Biochemist: The target is a MoaD family protein from the TACK group: MKVKVEYIGHIRNVIGSVKEEEVEIRDNSSIADLLMFLSEKYGEPFKNAIYEKKGTDVKSNYIVTVNGYLLNQLKGIETKLKNGDHVVLLPIVSGG

The starting nanobody, numbered sequentially along its chain, is: QLQLQESGPGLVKPSETLSLTCTVSGGSSSSVNIIYGWIRQPPGKGLEWIGHIDNNGNTNYNPSLENRVTISVDTSKNQFSLKLSSVTAADTAVYYCARIDIYPGSPHISSYRGQGTLVTVSS

Computed backbone of the complex, before any changes:
Amino acid sequence: MKVKVEYIGHIRNVIGSVKEEEVEIRDNSSIADLLMFLSEKYGEPFKNAIYEKKGTDVKSNYIVTVNGYLLNQLKGIETKLKNGDHVVLLPIVSGG
Amino acid sequence: QLQLQESGPGLVKPSETLSLTCTVSGGSSSSVNIIYGWIRQPPGKGLEWIGHIDNNGNTNYNPSLENRVTISVDTSKNQFSLKLSSVTAADTAVYYCARIDIYPGSPHISSYRGQGTLVTVSS
Repeated sequence: MKVKVEYIGHIRNVIGSVKEEEVEIRDNSSIADLLMFLSEKYGEPFKNAIYEKKGTDVKSNYIVTVNGYLLNQLKGIETKLKNGDHVVLLPIVSGG
Repeated sequence: QLQLQESGPGLVKPSETLSLTCTVSGGSSSSVNIIYGWIRQPPGKGLEWIGHIDNNGNTNYNPSLENRVTISVDTSKNQFSLKLSSVTAADTAVYYCARIDIYPGSPHISSYRGQGTLVTVSS
């Protein structure tokens, strides 16, 4: 399936100023699976930007949305994605 | 046009509570998920996220500050606030309020930041 990922703010500096991209992932993938896929694609700079330093918890300053819904309005990082979903990654502290 | 304005005392004594209010004016959105946040910049340093609260009351605080931080919203006054307890000189910074509007069913996100207000912690 294909999902669109949009990057806002400081996270763009970590991934080469990519604004948005279409990502092909396995059917029935979750947000957690998407973040793991992106972590492998962009390497340690992405992991260090998005995850807490211990484990795979997303940093608490990140806003993650699926089609304009916050993860806490859904099933958190285990939220299942569908083809054509639009995911936004936004750290609150941005460089401008 | 939506605008944010920080207000509160510019001088706070050590061990006391820093208290700031952000007043939202202009085109308040009626159809969005709203994130209300606080950011600071200590002299000569980068921006530091303090915390945020959504319009459902869910809070996220910077772990290094979380025991001292309270963020709250008063929608009837179009205001949200920061309280930072037990301040020291290390809490001297320019404080900014911020707002992020998230639109269900839309890819668009709007973000806003106030002009900032200097708070000095001094005896």

Structural biologist: All the structures and binding effects here are predictions, with no measurements behind them.

Biochemist: What does I35R do in CDR1?

Structural biologist: The modelled interface deteriorates sharply. The binder's Ile35 rests against the target's Ile63, whereas the arginine variant has no reliable docking. Putting a long, charged side chain on a hydrophobic patch is the likely problem. The starting design remains our template, the best so far.

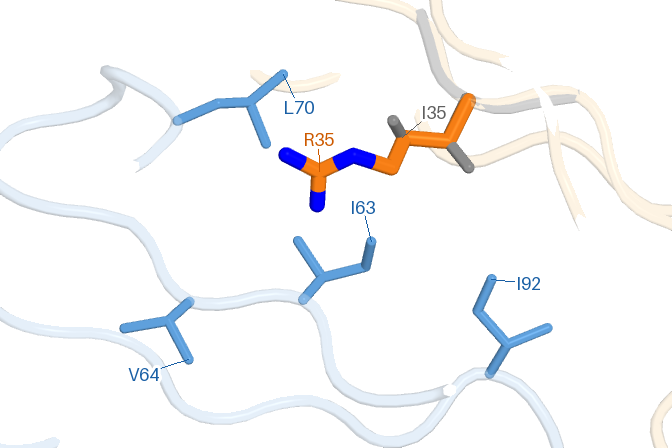
I35R laid onto the earlier design's pose, with the old side chain gray, the new one orange, and target residues Ile63, Val64, Leu70 and Ile92 blue. Dashes in these pictures mark polar contacts in a single prediction; some don't hold up in repeat predictions, and the text doesn't count them.

Biochemist: And N33Y+I35F+P107Q, across CDR1 and CDR3?

Structural biologist: Again it deteriorates greatly. In the template, Asn33 touches the target's Leu70 and hydrogen-bonds to its Gln73, Ile35 meets its Ile63, and Pro107 its His86. The variant cannot be placed with confidence. Two aromatic rings may crowd CDR1, but no mutation can be singled out.

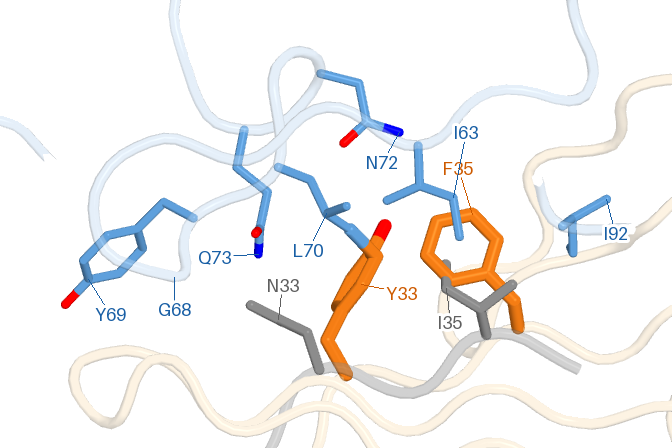
N33Y and I35F beside target residues including Ile63, Leu70 and Gln73.

Biochemist: What about N33P alone?

Structural biologist: The modelled interface deteriorates. Pro33 only grazes the target's Leu70 and Gln73, having no amide side chain to make the hydrogen bond. Losing both packing and bond probably outweighs a new contact between framework Leu47 and the target's Val93.

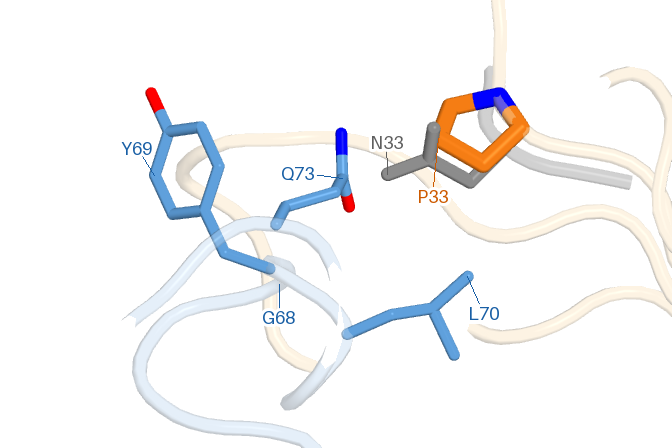
N33P near the target's Gly68, Tyr69, Leu70 and Gln73.

Biochemist: How does S31G+D54Y+S106T fare, with one mutation in each CDR?

Structural biologist: The modelled interface improves, and this becomes the template. In CDR2, Asp54 hydrogen-bonds to the target's Asn72; Tyr54 instead lies against its Leu70, a plausible partner for an aromatic ring. In CDR3, Ser106 only brushes the target, while Thr106 makes a backbone hydrogen bond with its Gly68. Framework Leu47 also picks up the target's Val93. Binder position 31 has no lasting contact either way, and the credit cannot be divided among the mutations.

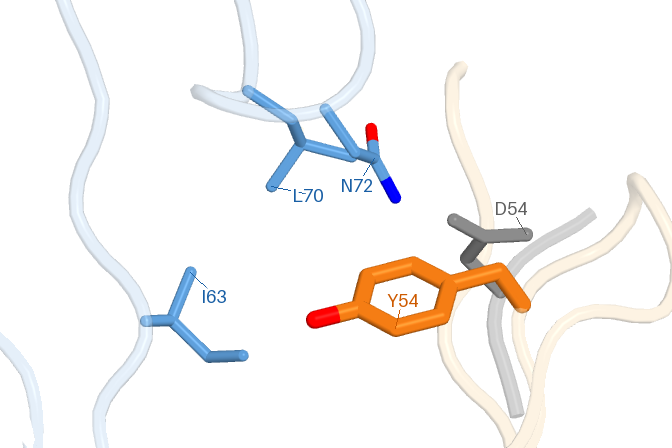
D54Y with the target's Ile63, Leu70 and Asn72.

Biochemist: What happens with I102H in CDR3?

Structural biologist: There is a large deterioration. The binder's Ile102 nestles among the target's Thr65, Gly68 and Leu70, and with histidine no convincing complex emerges. A flat, polar ring presumably fits this spot less well than a branched aliphatic group.

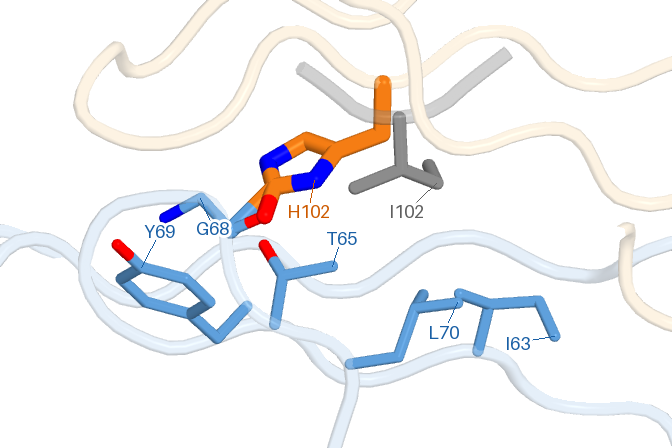
I102H near target residues including Thr65, Gly68 and Leu70.

Biochemist: And Y54L+T106L+I109W, in CDR2 and CDR3?

Structural biologist: This step makes the modelled interface deteriorate. Leu54 keeps the contact with the target's Leu70, but Leu106 loses the backbone bond to its Gly68. Trp109 covers the target's Val88 and Leu90, as isoleucine does, and also reaches its Ile8. That extra reach does not yield a better design, though which mutation does the harm is unresolved.

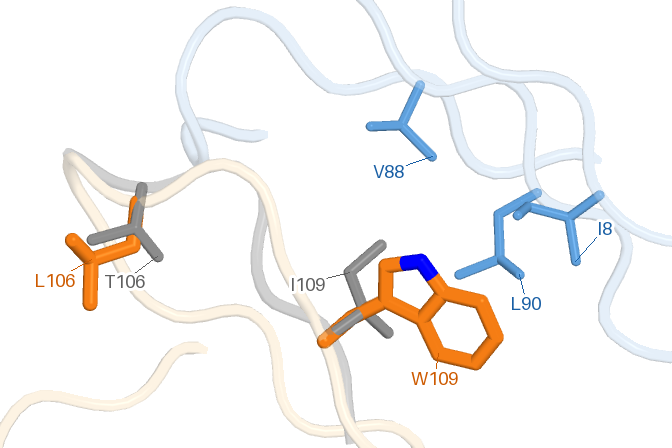
I109W and T106L, shown with the target's Ile8, Val88 and Leu90.

Biochemist: What of N60D+I100V+I109L, in the same loops?

Structural biologist: The modelled interface deteriorates here too. Asp60 sits more firmly on the target's Ser60 than asparagine does. Val100 keeps the target's Leu90 but loses its Ile92, while Leu109 keeps that same leucine and trades the target's Val88 for Ile8. Together these changes may loosen the fit of CDR3 over the hydrophobic strands.

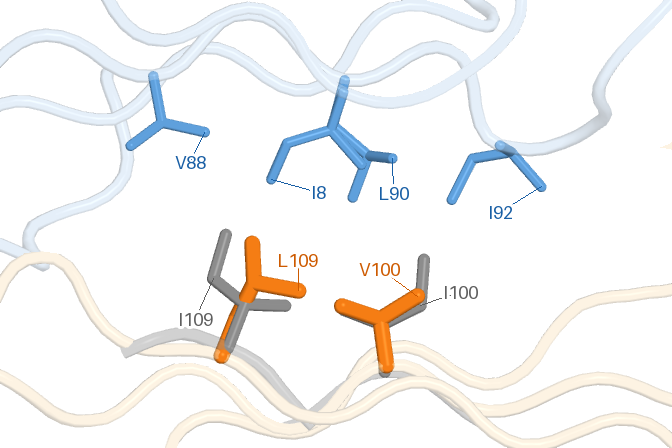
I109L and I100V beside the target's Ile8, Val88, Leu90 and Ile92.

Biochemist: How about Y61I in CDR2?

Structural biologist: The modelled interface is essentially unchanged, so the template stays. Either side chain merely skims the target's Ser60, which suggests a peripheral position. The binder's Asn60 gains a hydrogen bond to that serine's backbone, without evident benefit.

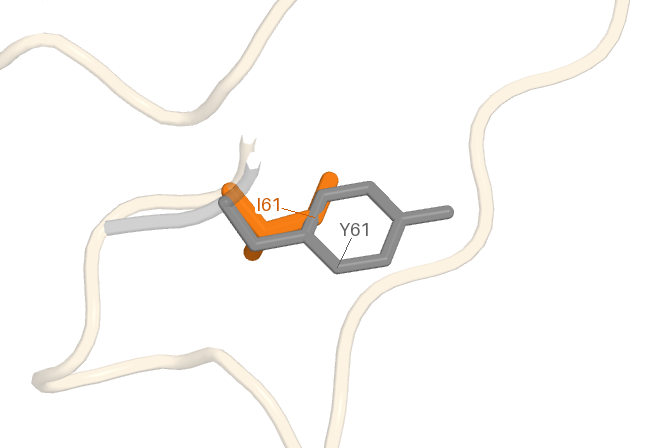
Y61I, with no target residue near enough to be drawn.

Biochemist: What does P104T do in CDR3?

Structural biologist: It causes the modelled interface to deteriorate. Pro104 leans on the target's Tyr69, and threonine keeps that contact while adding the adjacent Gly68. However, the binder's Gly105 and Thr106 lose their backbone bonds to the target's Asn67 and Gly68. Threonine may favor a loop shape that pairs less well with this stretch of backbone.

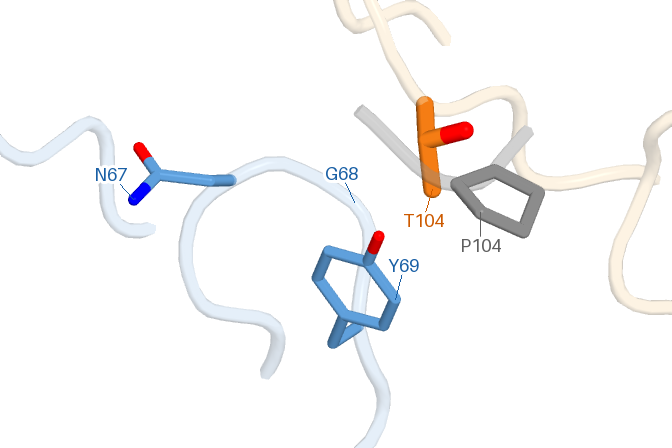
P104T with the target's Asn67, Gly68 and Tyr69.

Biochemist: And N33V+N60Y+P104N, spread over the three CDRs?

Structural biologist: The modelled interface holds about level, and the template is kept. Val33 retains the target's Leu70 but gives up the bond to its Gln73, while Tyr60 settles against its Ser60. Asn104 still meets the target's Tyr69 and hydrogen-bonds to its Gln73 and Gly68 backbone, although the binder's Ile102 leaves that glycine. Gains may offset losses; in this combination, at least, the proline is replaceable.

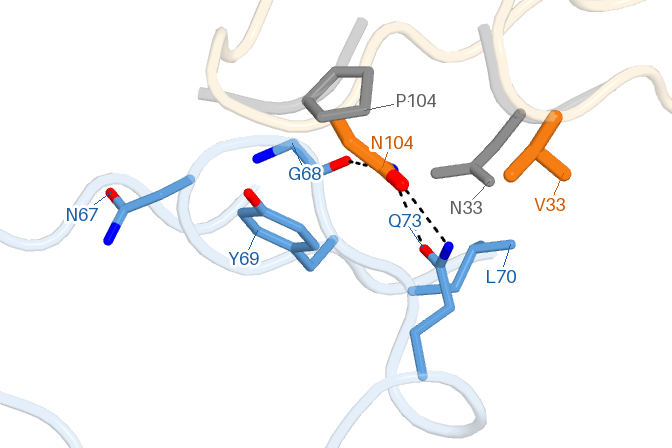
P104N and N33V near target residues including Gly68, Tyr69, Leu70 and Gln73.

Biochemist: What comes of I35M+N60E, in CDR1 and CDR2?

Structural biologist: A marked deterioration of the modelled interface. Met35 contacts the target's Ile92 in place of Ile63, and the binder's Ile102 moves onto that Ile63, away from the target's Thr65 and Gly68. Glu60, like asparagine, hardly reaches the target's Ser60. The rearranged packing points to methionine, though it is not tested alone.

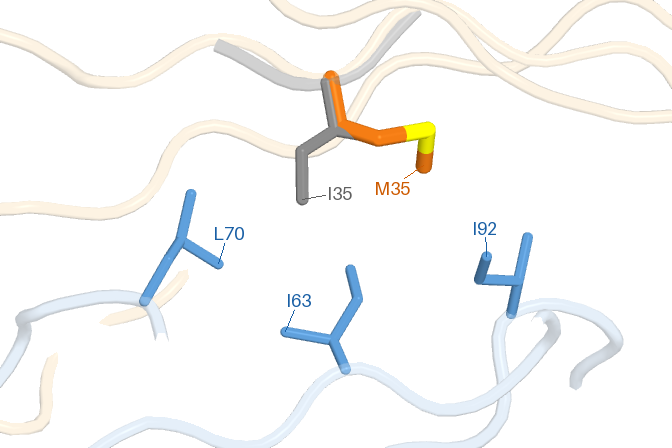
I35M among the target's Ile63, Leu70 and Ile92.

Biochemist: And N33D+Y54H, in those same loops?

Structural biologist: The modelled interface deteriorates severely, and the binder shifts on the target. Asp33 preserves the bond to the target's Gln73 but no longer packs against its Leu70, which His54 scarcely reaches. The binder's Ile102 also loses the target's Gly68. More polar side chains seem poorly suited to covering that leucine.

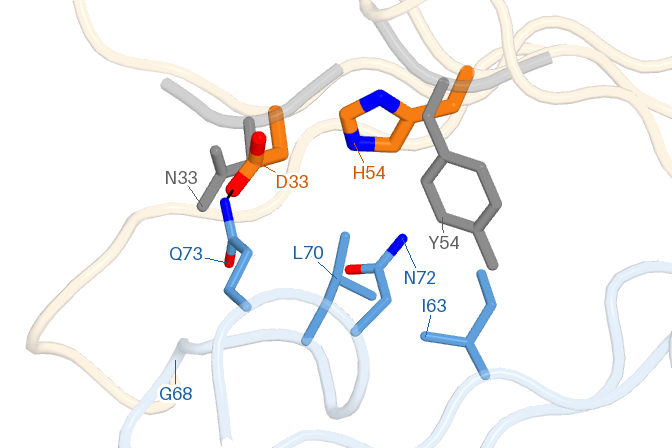
N33D and Y54H beside target residues including Leu70, Asn72 and Gln73.

Biochemist: How does H52L+I102N+Y103Q turn out?

Structural biologist: The deterioration is large, leaving no trustworthy binding arrangement. In the template, His52 of CDR2 touches the target's Ile92; in CDR3, Ile102 meets its Thr65, Gly68 and Leu70, and Tyr103 just brushes its Gly68. A polar residue at 102 is a reasonable suspect given I102H, but the other mutations may contribute.

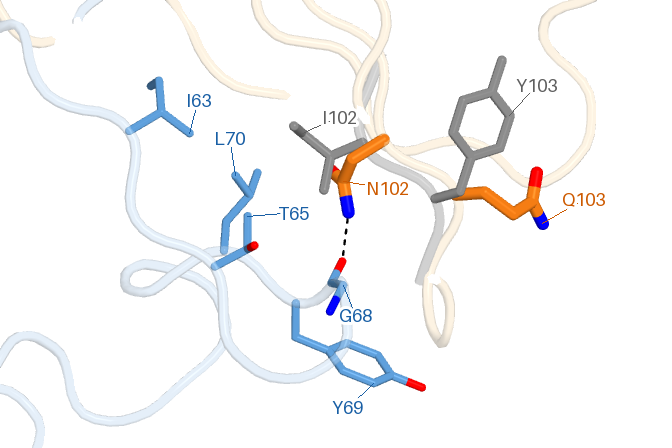
I102N and Y103Q near target residues including Thr65, Gly68 and Leu70.

Biochemist: What about N33I+I100V+G105A, in CDR1 and CDR3?

Structural biologist: The modelled interface deteriorates steeply, and the docking is too uncertain to read new contacts. The template's Asn33 engages the target's Leu70 and Gln73, Ile100 covers its Leu90 and Ile92, and Gly105 pairs with its Asn67 backbone. Glycine may allow a turn that alanine resists, but this step cannot isolate that effect.

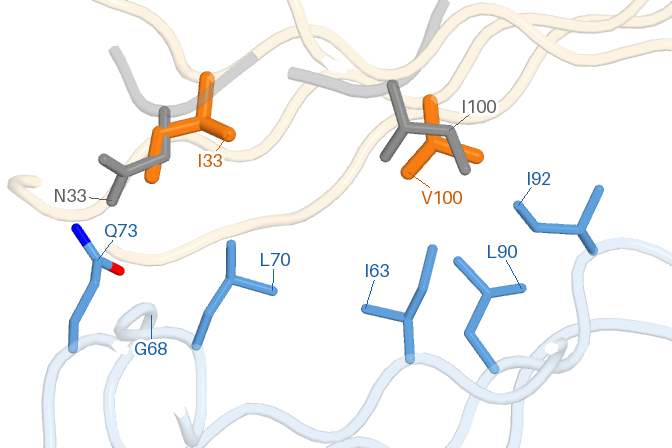
N33I and I100V with target residues including Leu70, Gln73, Leu90 and Ile92.

Biochemist: And I100L by itself?

Structural biologist: There is no appreciable change in the modelled interface, so the template keeps isoleucine. Leu100 holds the target's Leu90 but not its Ile92, and framework Ile39 loses the target's Val93. Those contacts appear dispensable here, so losing the target's Ile92 may not explain the earlier result with N60D+I100V+I109L.

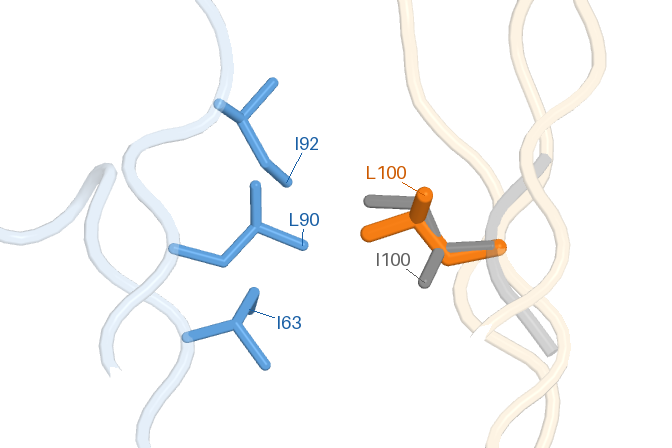
I100L beside the target's Ile63, Leu90 and Ile92.

Biochemist: What does T106N do in CDR3?

Structural biologist: The modelled interface stays much the same, and the mutation is not carried forward. Asn106 only grazes the target's Asn67 and Gly68, without threonine's backbone bond to the latter. That bond alone is therefore unlikely to account for the earlier gains and losses.

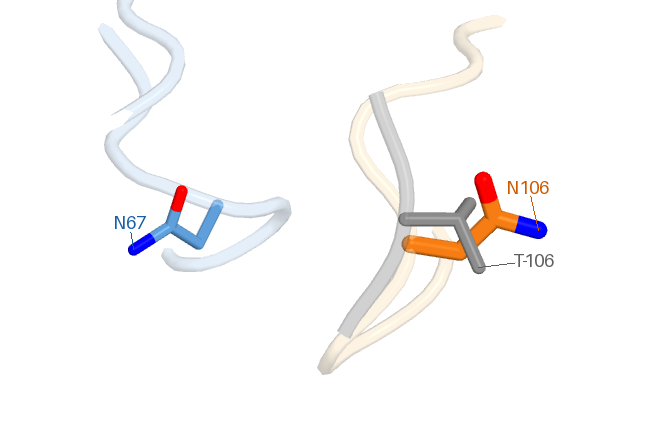
T106N next to the target's Asn67.

Biochemist: How about I102V, in the same loop?

Structural biologist: With valine the modelled interface improves, giving a new template. Val102 keeps the target's Thr65 and Gly68 but drops its Leu70, so the contacts alone do not explain the gain. Valine is still branched and hydrophobic, and being one carbon smaller it may sit more comfortably in a tight space.

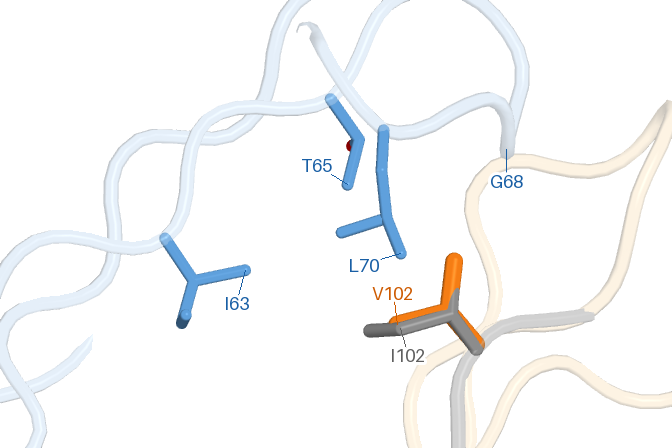
I102V with the target's Ile63, Thr65, Gly68 and Leu70.

Biochemist: And N58I+S111I, in CDR2 and CDR3?

Structural biologist: The modelled interface improves, and both mutations join the template. Asn58 hardly reaches the target's helical Asn72, whereas Ile58 rests against it. Ser111 has no stable partner, but Ile111 meets the target's Leu90 on a strand. The binder's Val102 also gains the target's Leu70. Extending nonpolar packing probably helps, though either mutation could be mainly responsible.

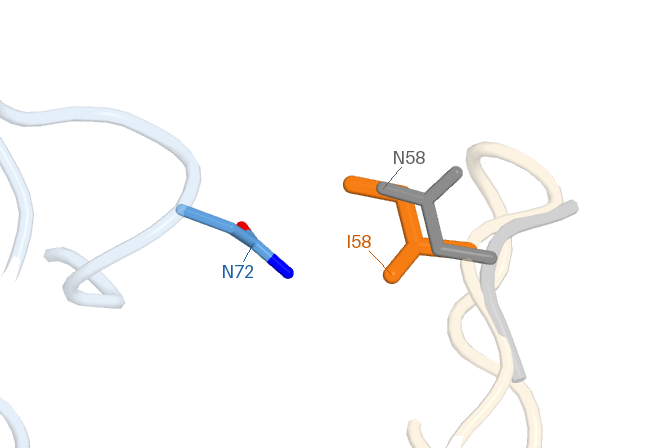
N58I beside the target's Asn72.

Biochemist: What happens with I58N+V102I, which restores two earlier residues?

Structural biologist: The modelled interface deteriorates, so the template stands. Asn58 loses the target's Asn72, and the binder's Tyr54 comes off the target's Ile63. Ile102 has the same partners as valine. Since the binder retains Ile111, that residue evidently cannot sustain the whole gain alone.

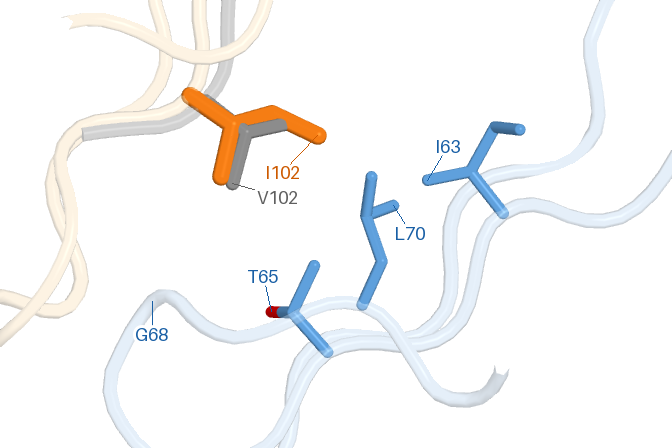
V102I among the target's Ile63, Thr65, Gly68 and Leu70.

Biochemist: Which design comes out best overall?

Structural biologist: The one carrying S31G+D54Y+N58I+I102V+S106T+S111I. Its modelled interface improves greatly on the start and is predicted with confidence. Its sequence is: QLQLQESGPGLVKPSETLSLTCTVSGGSSSGVNIIYGWIRQPPGKGLEWIGHIYNNGITNYNPSLENRVTISVDTSKNQFSLKLSSVTAADTAVYYCARIDVYPGTPHISIYRGQGTLVTVSS

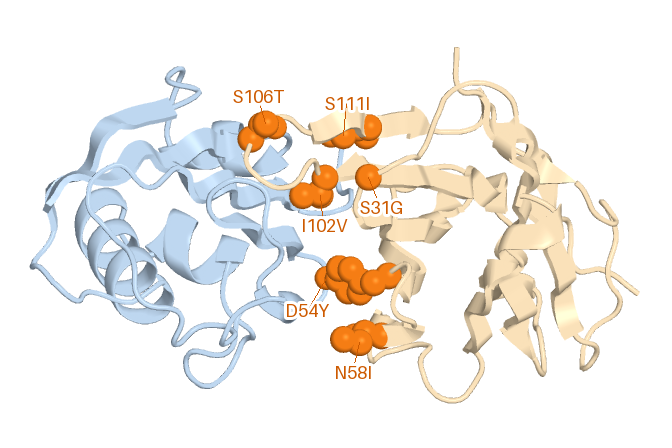
The whole final complex, with the target pale blue, the binder pale orange, and side chains that differ from the start as orange spheres.

Biochemist: So what does this target want from a binder?

Structural biologist: The predictions favor well-fitted hydrophobic cover for its strands and nearby loops. That means binder Ile35 on the target's Ile63, a small branched Val102 against its Thr65, Gly68 and Leu70, and isoleucines at binder positions 100, 109 and 111 over its Val88, Leu90 and Ile92, with leucine tolerated at 100. In CDR2 they favor aromatic Tyr54 against the target's Ile63 and Leu70, and nonpolar Ile58 against its Asn72, though both arrive alongside other mutations. The binder's His52 and framework Ile39, Leu47 and Trp49 complete the cover around the target's Ile92 and Val93.

They also favor a CDR3 shape that lets Gly105 and Thr106 pair with the backbone of the target's Asn67 and Gly68, and a residue such as binder Asn33 that both touches the target's Leu70 and bonds to its Gln73. Binder positions 61 and 106 show some latitude. What they disfavor is charge at binder position 35, and probably bulkier or longer side chains there, polar residues at 102, proline at 33, threonine at 104, and combinations that pull both 33 and 54 off the target's Leu70.